# Editing a nanobody against a Fabaceae protein

The target is a bifunctional inhibitor/plant lipid transfer protein/seed storage helical domain-containing protein from Fabaceae.

Target sequence: MKVSYATLSVVLTLVALAETELYVTAVTCNALQLSACASAITSSNPPSSVCCSKLKEQRPCLCQYLKDPNLKKLVNSPNARKVANACGSPFPTC

Starting nanobody, numbered sequentially along the chain: EVQLVESGGGLVQPGGSLRLSCAASGVDSSTSVMGWFRQAPGKGREFVATHIISGGSSRTNYADSVKGRFTISRDNAGNSVYLQMNSLRAEDTAVYYCLFFGYSPSNLGVLSIYWGQGTQVTVSS

Folding the sequences together gives this model.
Amino acid sequence: MKVSYATLSVVLTLVALAETELYVTAVTCNALQLSACASAITSSNPPSSVCCSKLKEQRPCLCQYLKDPNLKKLVNSPNARKVANACGSPFPTC
Amino acid sequence: EVQLVESGGGLVQPGGSLRLSCAASGVDSSTSVMGWFRQAPGKGREFVATHIISGGSSRTNYADSVKGRFTISRDNAGNSVYLQMNSLRAEDTAVYYCLFFGYSPSNLGVLSIYWGQGTQVTVSS
């Protein structure tokens, strides 16, 4: 049984296109998704697995949040950076 | 002024059910999270469930330890949140705190976190 380059190329292209069409929904910026981190942000509680998952998902949006005066106070809070480090997703350089 | 009023806690046997309620006032719930966290004696406050309203749609999230047993819901106005707790276990014993994460007219559009005073749930024979 042989898989030709053309056949493999078509399969890889279709997989790539499917993932590209769904990309926007996977990186939707919404600071409300960080609500699972509320206890860790407001205290020294360790972040939950759901908190860390949402923080990783929202990481591409953090620079936008840091520039927004309505969100900056929350995102740049005393514990928010510690939570990001604890989750293995440190804040990006903006 | 933001106020969160919790109710529905109590003493229940293992395997039983309770329904928690939390009513928020002084808030704009149209883009907000309401939810529940809990704190057992000597432990930190841990995530239980959230209900997110944004863009006219909603999403829910659950801690793994409560999936399939707890259901979060919200009234149509979005100002009250409920937690139906079924198949309760001794390890569910905690003070349950209502969360509001959102905006209030009194806080000039700044996204903020608000906590209720907590309601005790005790699961014991």

All structures and effects on binding here are computed predictions, not measurements.

## Design 1

Q: With Thr31Val, Leu108Lys and Ile113Ser, would the starting binder be predicted to hold the target more firmly?

A: No, far less firmly, and no reliable pose emerges. Binder residues 31 and 108 only graze the target, whereas Ile113 in CDR3 packs against target Ala38, Ile41, Thr42 and Leu74. Small, polar serine probably suits that mostly nonpolar patch poorly, though the edits are not separated.

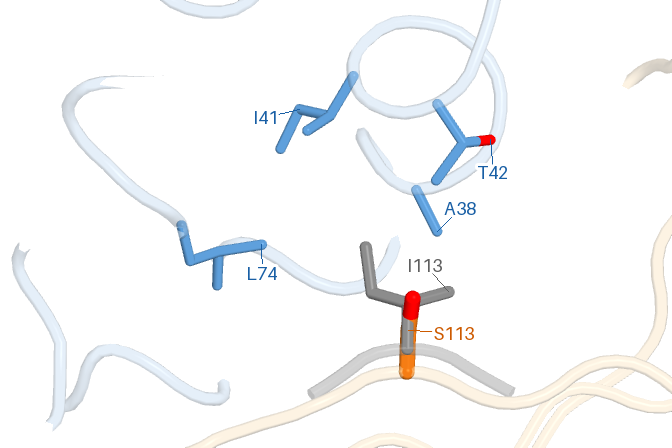
Ile113Ser overlaid on the earlier pose, with the old side chain gray, the new orange, and target Ala38, Ile41, Thr42 and Leu74 blue. Here and below, any dashes link polar atoms that lie close in one sampled model; the text follows the consensus of the predictions, so the two can differ.

## Design 2

Q: Does Ile113Val impair predicted binding?

A: Yes, severely, leaving no trustworthy pose. Valine keeps isoleucine's branching but is one carbon shorter, which suggests that this target patch demands a close fit as well as hydrophobicity.

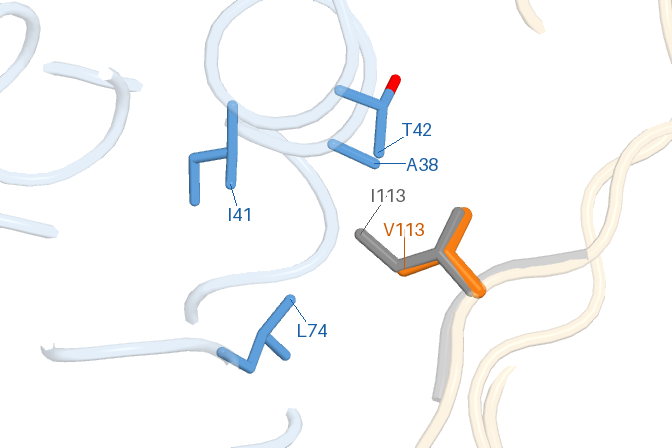
Ile113Val beside target Ala38, Ile41, Thr42 and Leu74.

## Design 3

Q: Rank Ser54Leu, Tyr103Trp and Leu111Asn together against the running best: which is predicted to bind more strongly?

A: The running best, by far, and the variant cannot be placed confidently. Binder Ser54 in CDR2 hydrogen-bonds to target Asn30, which leucine's side chain cannot do. In CDR3, Tyr103 brushes target Leu71, while Leu111 packs on target Leu71 and Leu74, unpromising partners for polar asparagine. Any of the edits could be responsible.

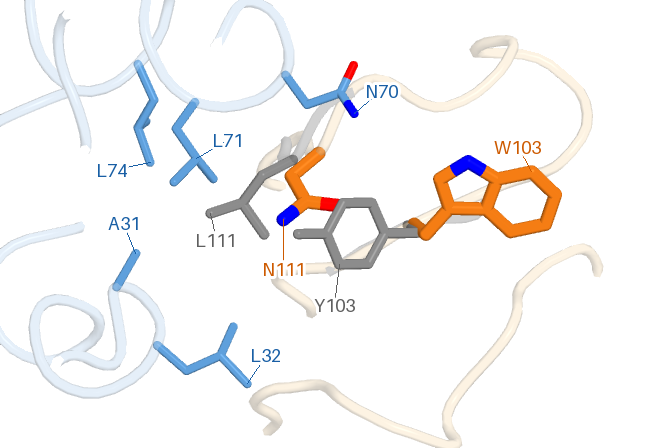
Leu111Asn and Tyr103Trp overlaid on the earlier pose near target Asn70, Leu71 and Leu74.

## Design 4

Q: Would Ile52Thr, Phe101Tyr and Leu111Tyr give a firmer predicted hold?

A: No, a much weaker one, without a dependable pose. Binder Ile52 packs on target Leu32 and Gln33, and Phe101 on target Leu32, Ser35 and Leu74. Both, like Leu111, give way to residues bearing a hydroxyl, which may be costly to bury against leucines.

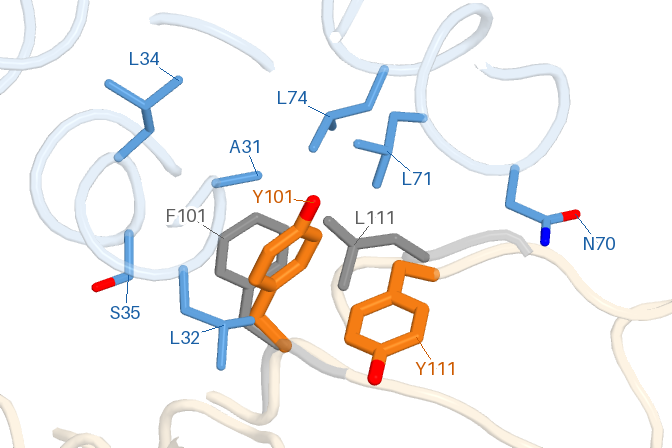
Leu111Tyr and Phe101Tyr overlaid on the earlier pose near target Leu32, Leu71 and Leu74.

## Design 5

Q: Do Ile53Leu, Ser54Thr and Tyr103Asn impair modelled binding?

A: Yes, greatly, and no convincing pose results. Binder Ile53 and Tyr103 only skim target Leu32 and Leu71 respectively, and threonine keeps a hydroxyl to offer target Asn30. These contacts do not explain the loss.

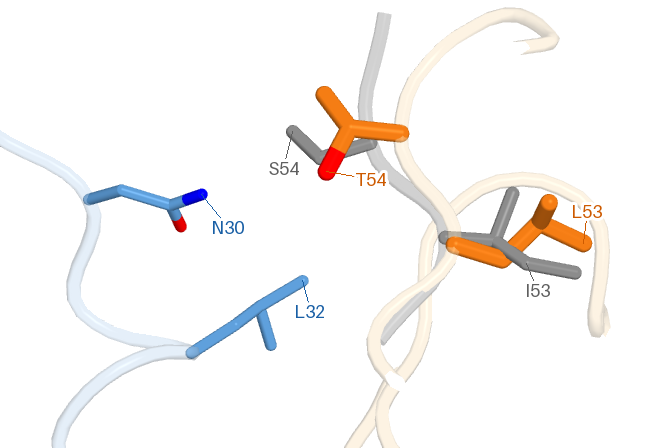
Ser54Thr and Ile53Leu overlaid on the earlier pose near target Asn30 and Leu32.

## Design 6

Q: Which is predicted to bind more strongly, the running best or a variant with Thr31Asn, Leu99Ala and Val110Thr?

A: The variant, which becomes the running best. Binder residue 31 in CDR1 still grazes target Leu32. In CDR3, Ala99 loses leucine's packing on target Ala38, Thr110 lightly touches target Lys73 as well as Asn70, and Tyr103 now packs on target Leu71. Polar residues may suit the interface rim, but no single edit can take the credit.

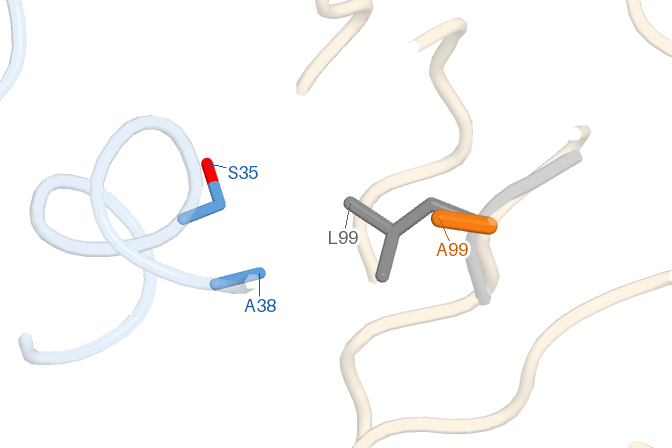
Leu99Ala beside target Ser35 and Ala38.

## Design 7

Q: With Val33Ala, would the binder be expected to hold on more firmly?

A: Yes, and the edit is carried forward. Binder Val33 in CDR1 packs on target Leu32 and Ser35, which alanine hardly reaches, but binder Thr50 now packs on that serine. The smaller side chain may let the target helix settle better against its other partners.

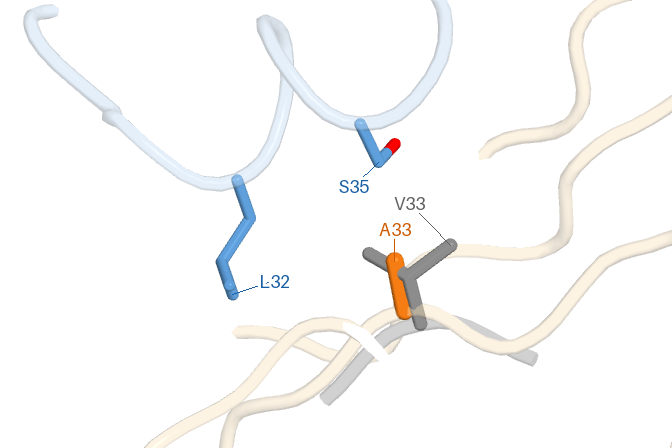
Val33Ala beside target Leu32 and Ser35.

## Design 8

Q: Does Ile113Tyr impair predicted binding?

A: Yes, binding is impaired. Tyrosine keeps isoleucine's packing partners and adds a hydrogen bond to the backbone of target Leu34, but binder Tyr103 stops packing on target Leu71. The larger ring perhaps disturbs how CDR3 sits, outweighing the new bond.

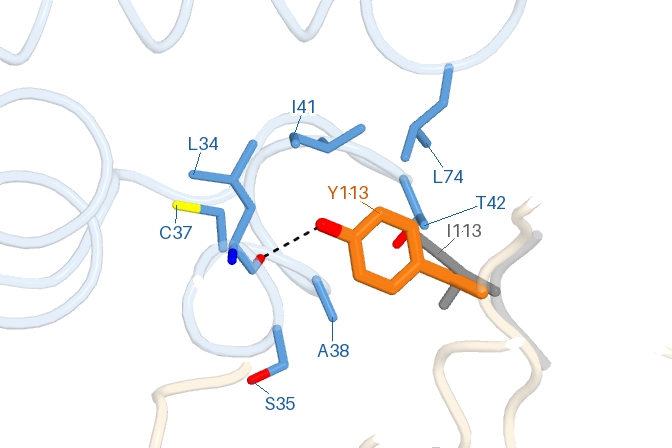
Ile113Tyr among target Leu34, Ala38, Ile41, Thr42 and Leu74.

## Design 9

Q: Rank Asn31Tyr plus Ile113Tyr against the running best: which has the stronger modelled binding?

A: The running best, by a wide margin. Binder Tyr113 behaves as before, while Tyr31 packs on target Leu32 and hydrogen-bonds to target Asn30. Binder Asn61 gains a hydrogen bond to target Gln33, but Ser54 loses its own, and Phe101 and Tyr103 lose packing on target Leu34 and Leu71 respectively. Since Ile113Tyr alone costs less, Tyr31 seems to add harm here, possibly through crowding.

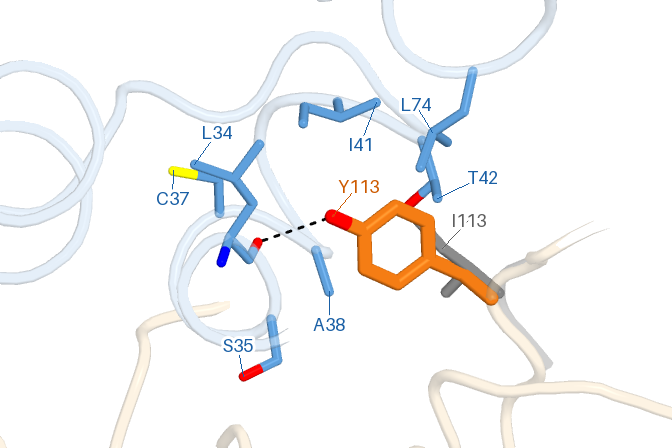
Ile113Tyr beside target Leu34, Ala38, Ile41, Thr42 and Leu74.

## Design 10

Q: Would Ala33Val and Phe101Trp tighten the predicted hold?

A: No, they loosen it considerably. Binder Val33 again packs on target Leu32 and Ser35. Trp101 keeps phenylalanine's contacts and extends to target Ala38 and Ile41, while binder Ile113 loses packing on Ile41. Tryptophan may intrude on its neighbour's space, although reversing the helpful Val33Ala probably contributes too.

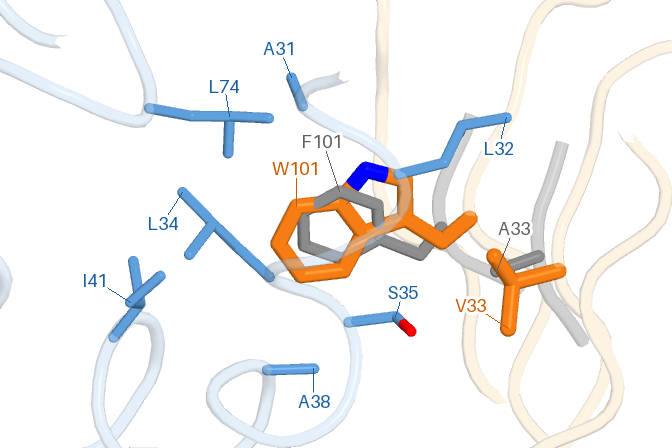
Phe101Trp and Ala33Val near target Leu32, Ser35, Ala38 and Ile41.

## Design 11

Q: Do Ile52Val and Leu111Phe impair computed binding?

A: Yes, it weakens. Binder Val52 keeps target Leu32 but loses Gln33. Phe111 retains the backbone hydrogen bond with target Asn70 and leucine's packing, adding target Ala31 and Leu32, while binder Tyr103 loses its packing on target Leu71. Binder Arg59 gains a hydrogen bond to target Gln33 and a salt bridge with target Glu57. The added contacts apparently fail to offset the losses.

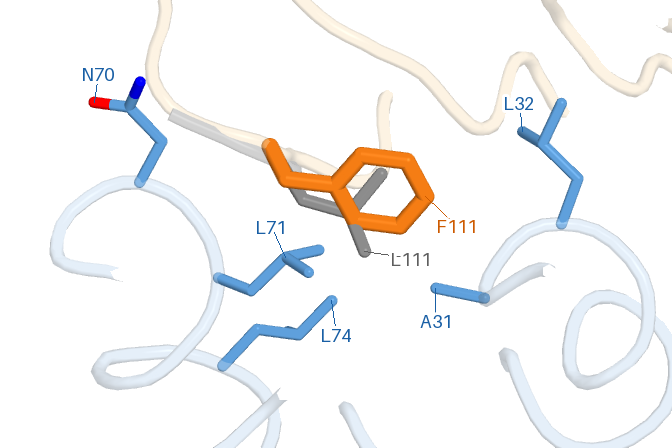
Leu111Phe among target Ala31, Leu32, Asn70, Leu71 and Leu74.

## Design 12

Q: Rank Tyr103Asn against the running best: which is predicted to bind more strongly?

A: Neither; they look equivalent, and the edit is not kept. Asparagine gives up tyrosine's packing on target Leu71, while binder Trp115 gains a hydrogen bond to target Thr42. The ring seems dispensable, so losing its contact probably cannot alone explain earlier setbacks.

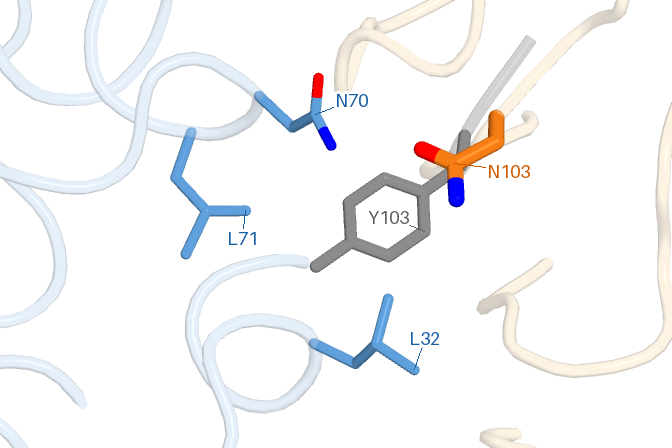
Tyr103Asn near target Leu32, Asn70 and Leu71.

## Design 13

Q: With Ala33Arg, Arg59Asp and Ile113Leu, would the predicted hold be firmer?

A: No, it is far weaker, with no credible pose. Arginine brings bulk and charge where alanine helps. Asp59 puts negative charge near target Glu57, which Arg59 brushes, and leucine changes the branching at sensitive binder position 113. Each is a plausible cause.

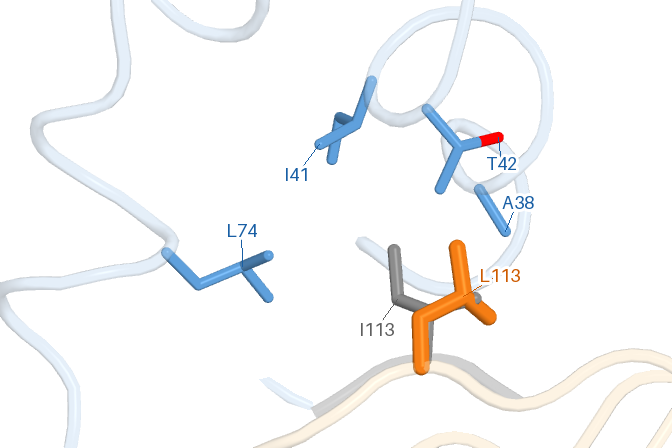
Ile113Leu overlaid on the earlier pose near target Ala38, Ile41, Thr42 and Leu74.

## Design 14

Q: Do Ile52Leu and Thr110Val impair predicted binding?

A: No, it stays about the same, and the running best is retained. Binder Leu52 packs on target Leu32 and Gln33 just as isoleucine does, suggesting that either shape fits. Val110 only grazes target Asn70, where threonine now packs, and Tyr103 loses its packing on target Leu71, at little apparent cost.

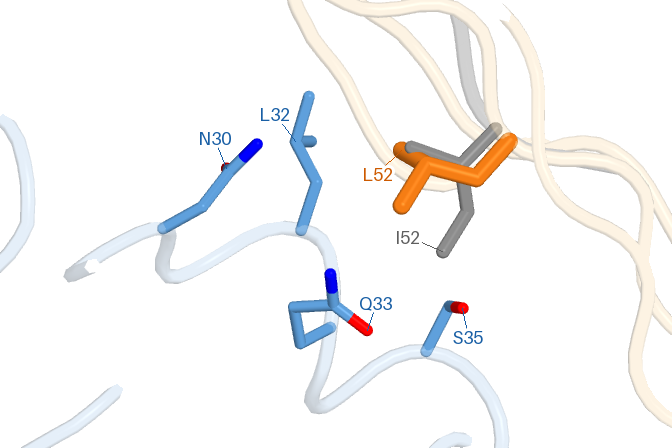
Ile52Leu beside target Leu32 and Gln33.

## Design 15

Q: Which has the stronger modelled binding, the running best or a variant with Ala33Leu and Ser54Lys?

A: The running best, by a long way, and the variant finds no reliable pose. Leucine may overfill the space by target Leu32 and Ser35, while long, charged lysine replaces the small serine bonded to target Asn30. Their effects cannot be told apart.

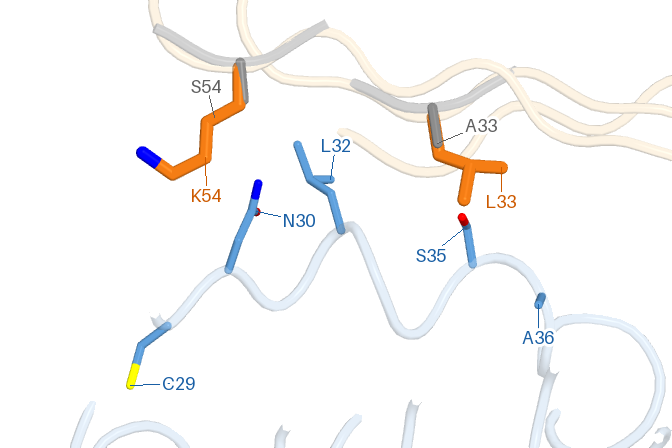
Ser54Lys and Ala33Leu overlaid on the earlier pose near target Asn30, Leu32 and Ser35.

## Design 16

Q: Would Ala99Leu and Tyr103Phe give a firmer predicted hold?

A: Yes, and this becomes the running best. Binder Leu99 restores packing on target Ala38, and Phe103 packs on target Leu71 without tyrosine's hydroxyl. Binder Asn61 and Trp115 gain hydrogen bonds to target Gln33 and Thr42 respectively, while Ser54 loses its bond to target Asn30. Better nonpolar packing may explain the gain, though neither edit is isolated.

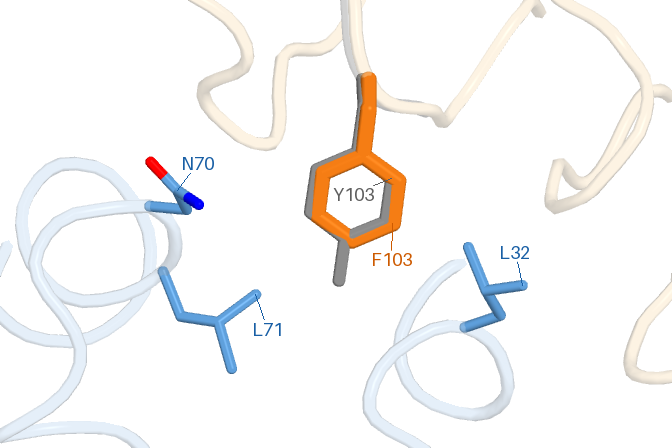
Tyr103Phe near target Leu32, Asn70 and Leu71.

## Design 17

Q: Does Ser54Thr impair predicted binding?

A: No, binding is left about as it was, and the edit is not kept. Binder Ser54 now only brushes target Asn30 and Leu32. Threonine restores the hydrogen bond to Asn30, which seems to be worth little.

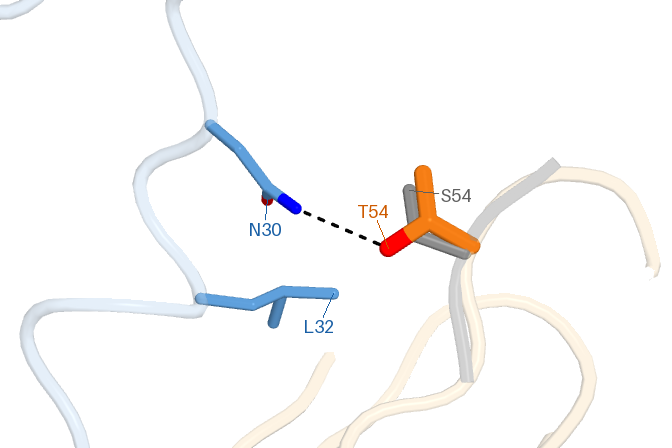
Ser54Thr beside target Asn30 and Leu32.

## What the predictions favor

Design 16 is the overall best, with a confidently modelled interface and far better predicted binding than the start. Its net edits are Thr31Asn, Val33Ala, Tyr103Phe and Val110Thr.

Final sequence: EVQLVESGGGLVQPGGSLRLSCAASGVDSSNSAMGWFRQAPGKGREFVATHIISGGSSRTNYADSVKGRFTISRDNAGNSVYLQMNSLRAEDTAVYYCLFFGFSPSNLGTLSIYWGQGTQVTVSS

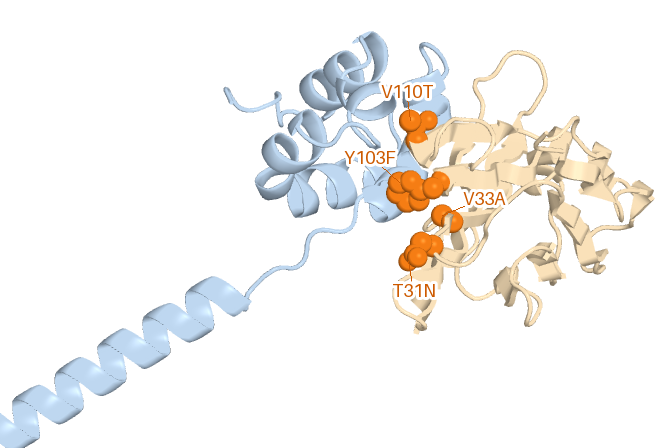
The final complex, with the target pale blue, the binder pale orange and side chains that differ from the start as orange spheres.

The predictions favor closely fitted nonpolar side chains against the target's helical face. In the binder's CDR3, that means Ile113 on target Ala38, Ile41, Thr42 and Leu74, Phe101 on target Leu32, Leu34, Ser35 and Leu74, and Leu111 on target Leu71 and Leu74, with its backbone bonded to target Asn70. Binder Leu99 adds packing on target Ala38. The unedited framework residues Phe37, Arg45, Phe47 and Trp115 cover the target stretch from Ala36 to Ser39.

Binder position 33 does best with small alanine, and position 52 accepts isoleucine or leucine. The rim is more forgiving, tolerating serine or threonine at 54, a ring or asparagine at 103, and threonine or valine at 110.

The predictions argue against replacing binder Ile113 and, less certainly because those edits come in groups, against bulk at 31 or 33 and larger or more polar residues at 101 and 111. Extra contacts alone do not make a design better against this target.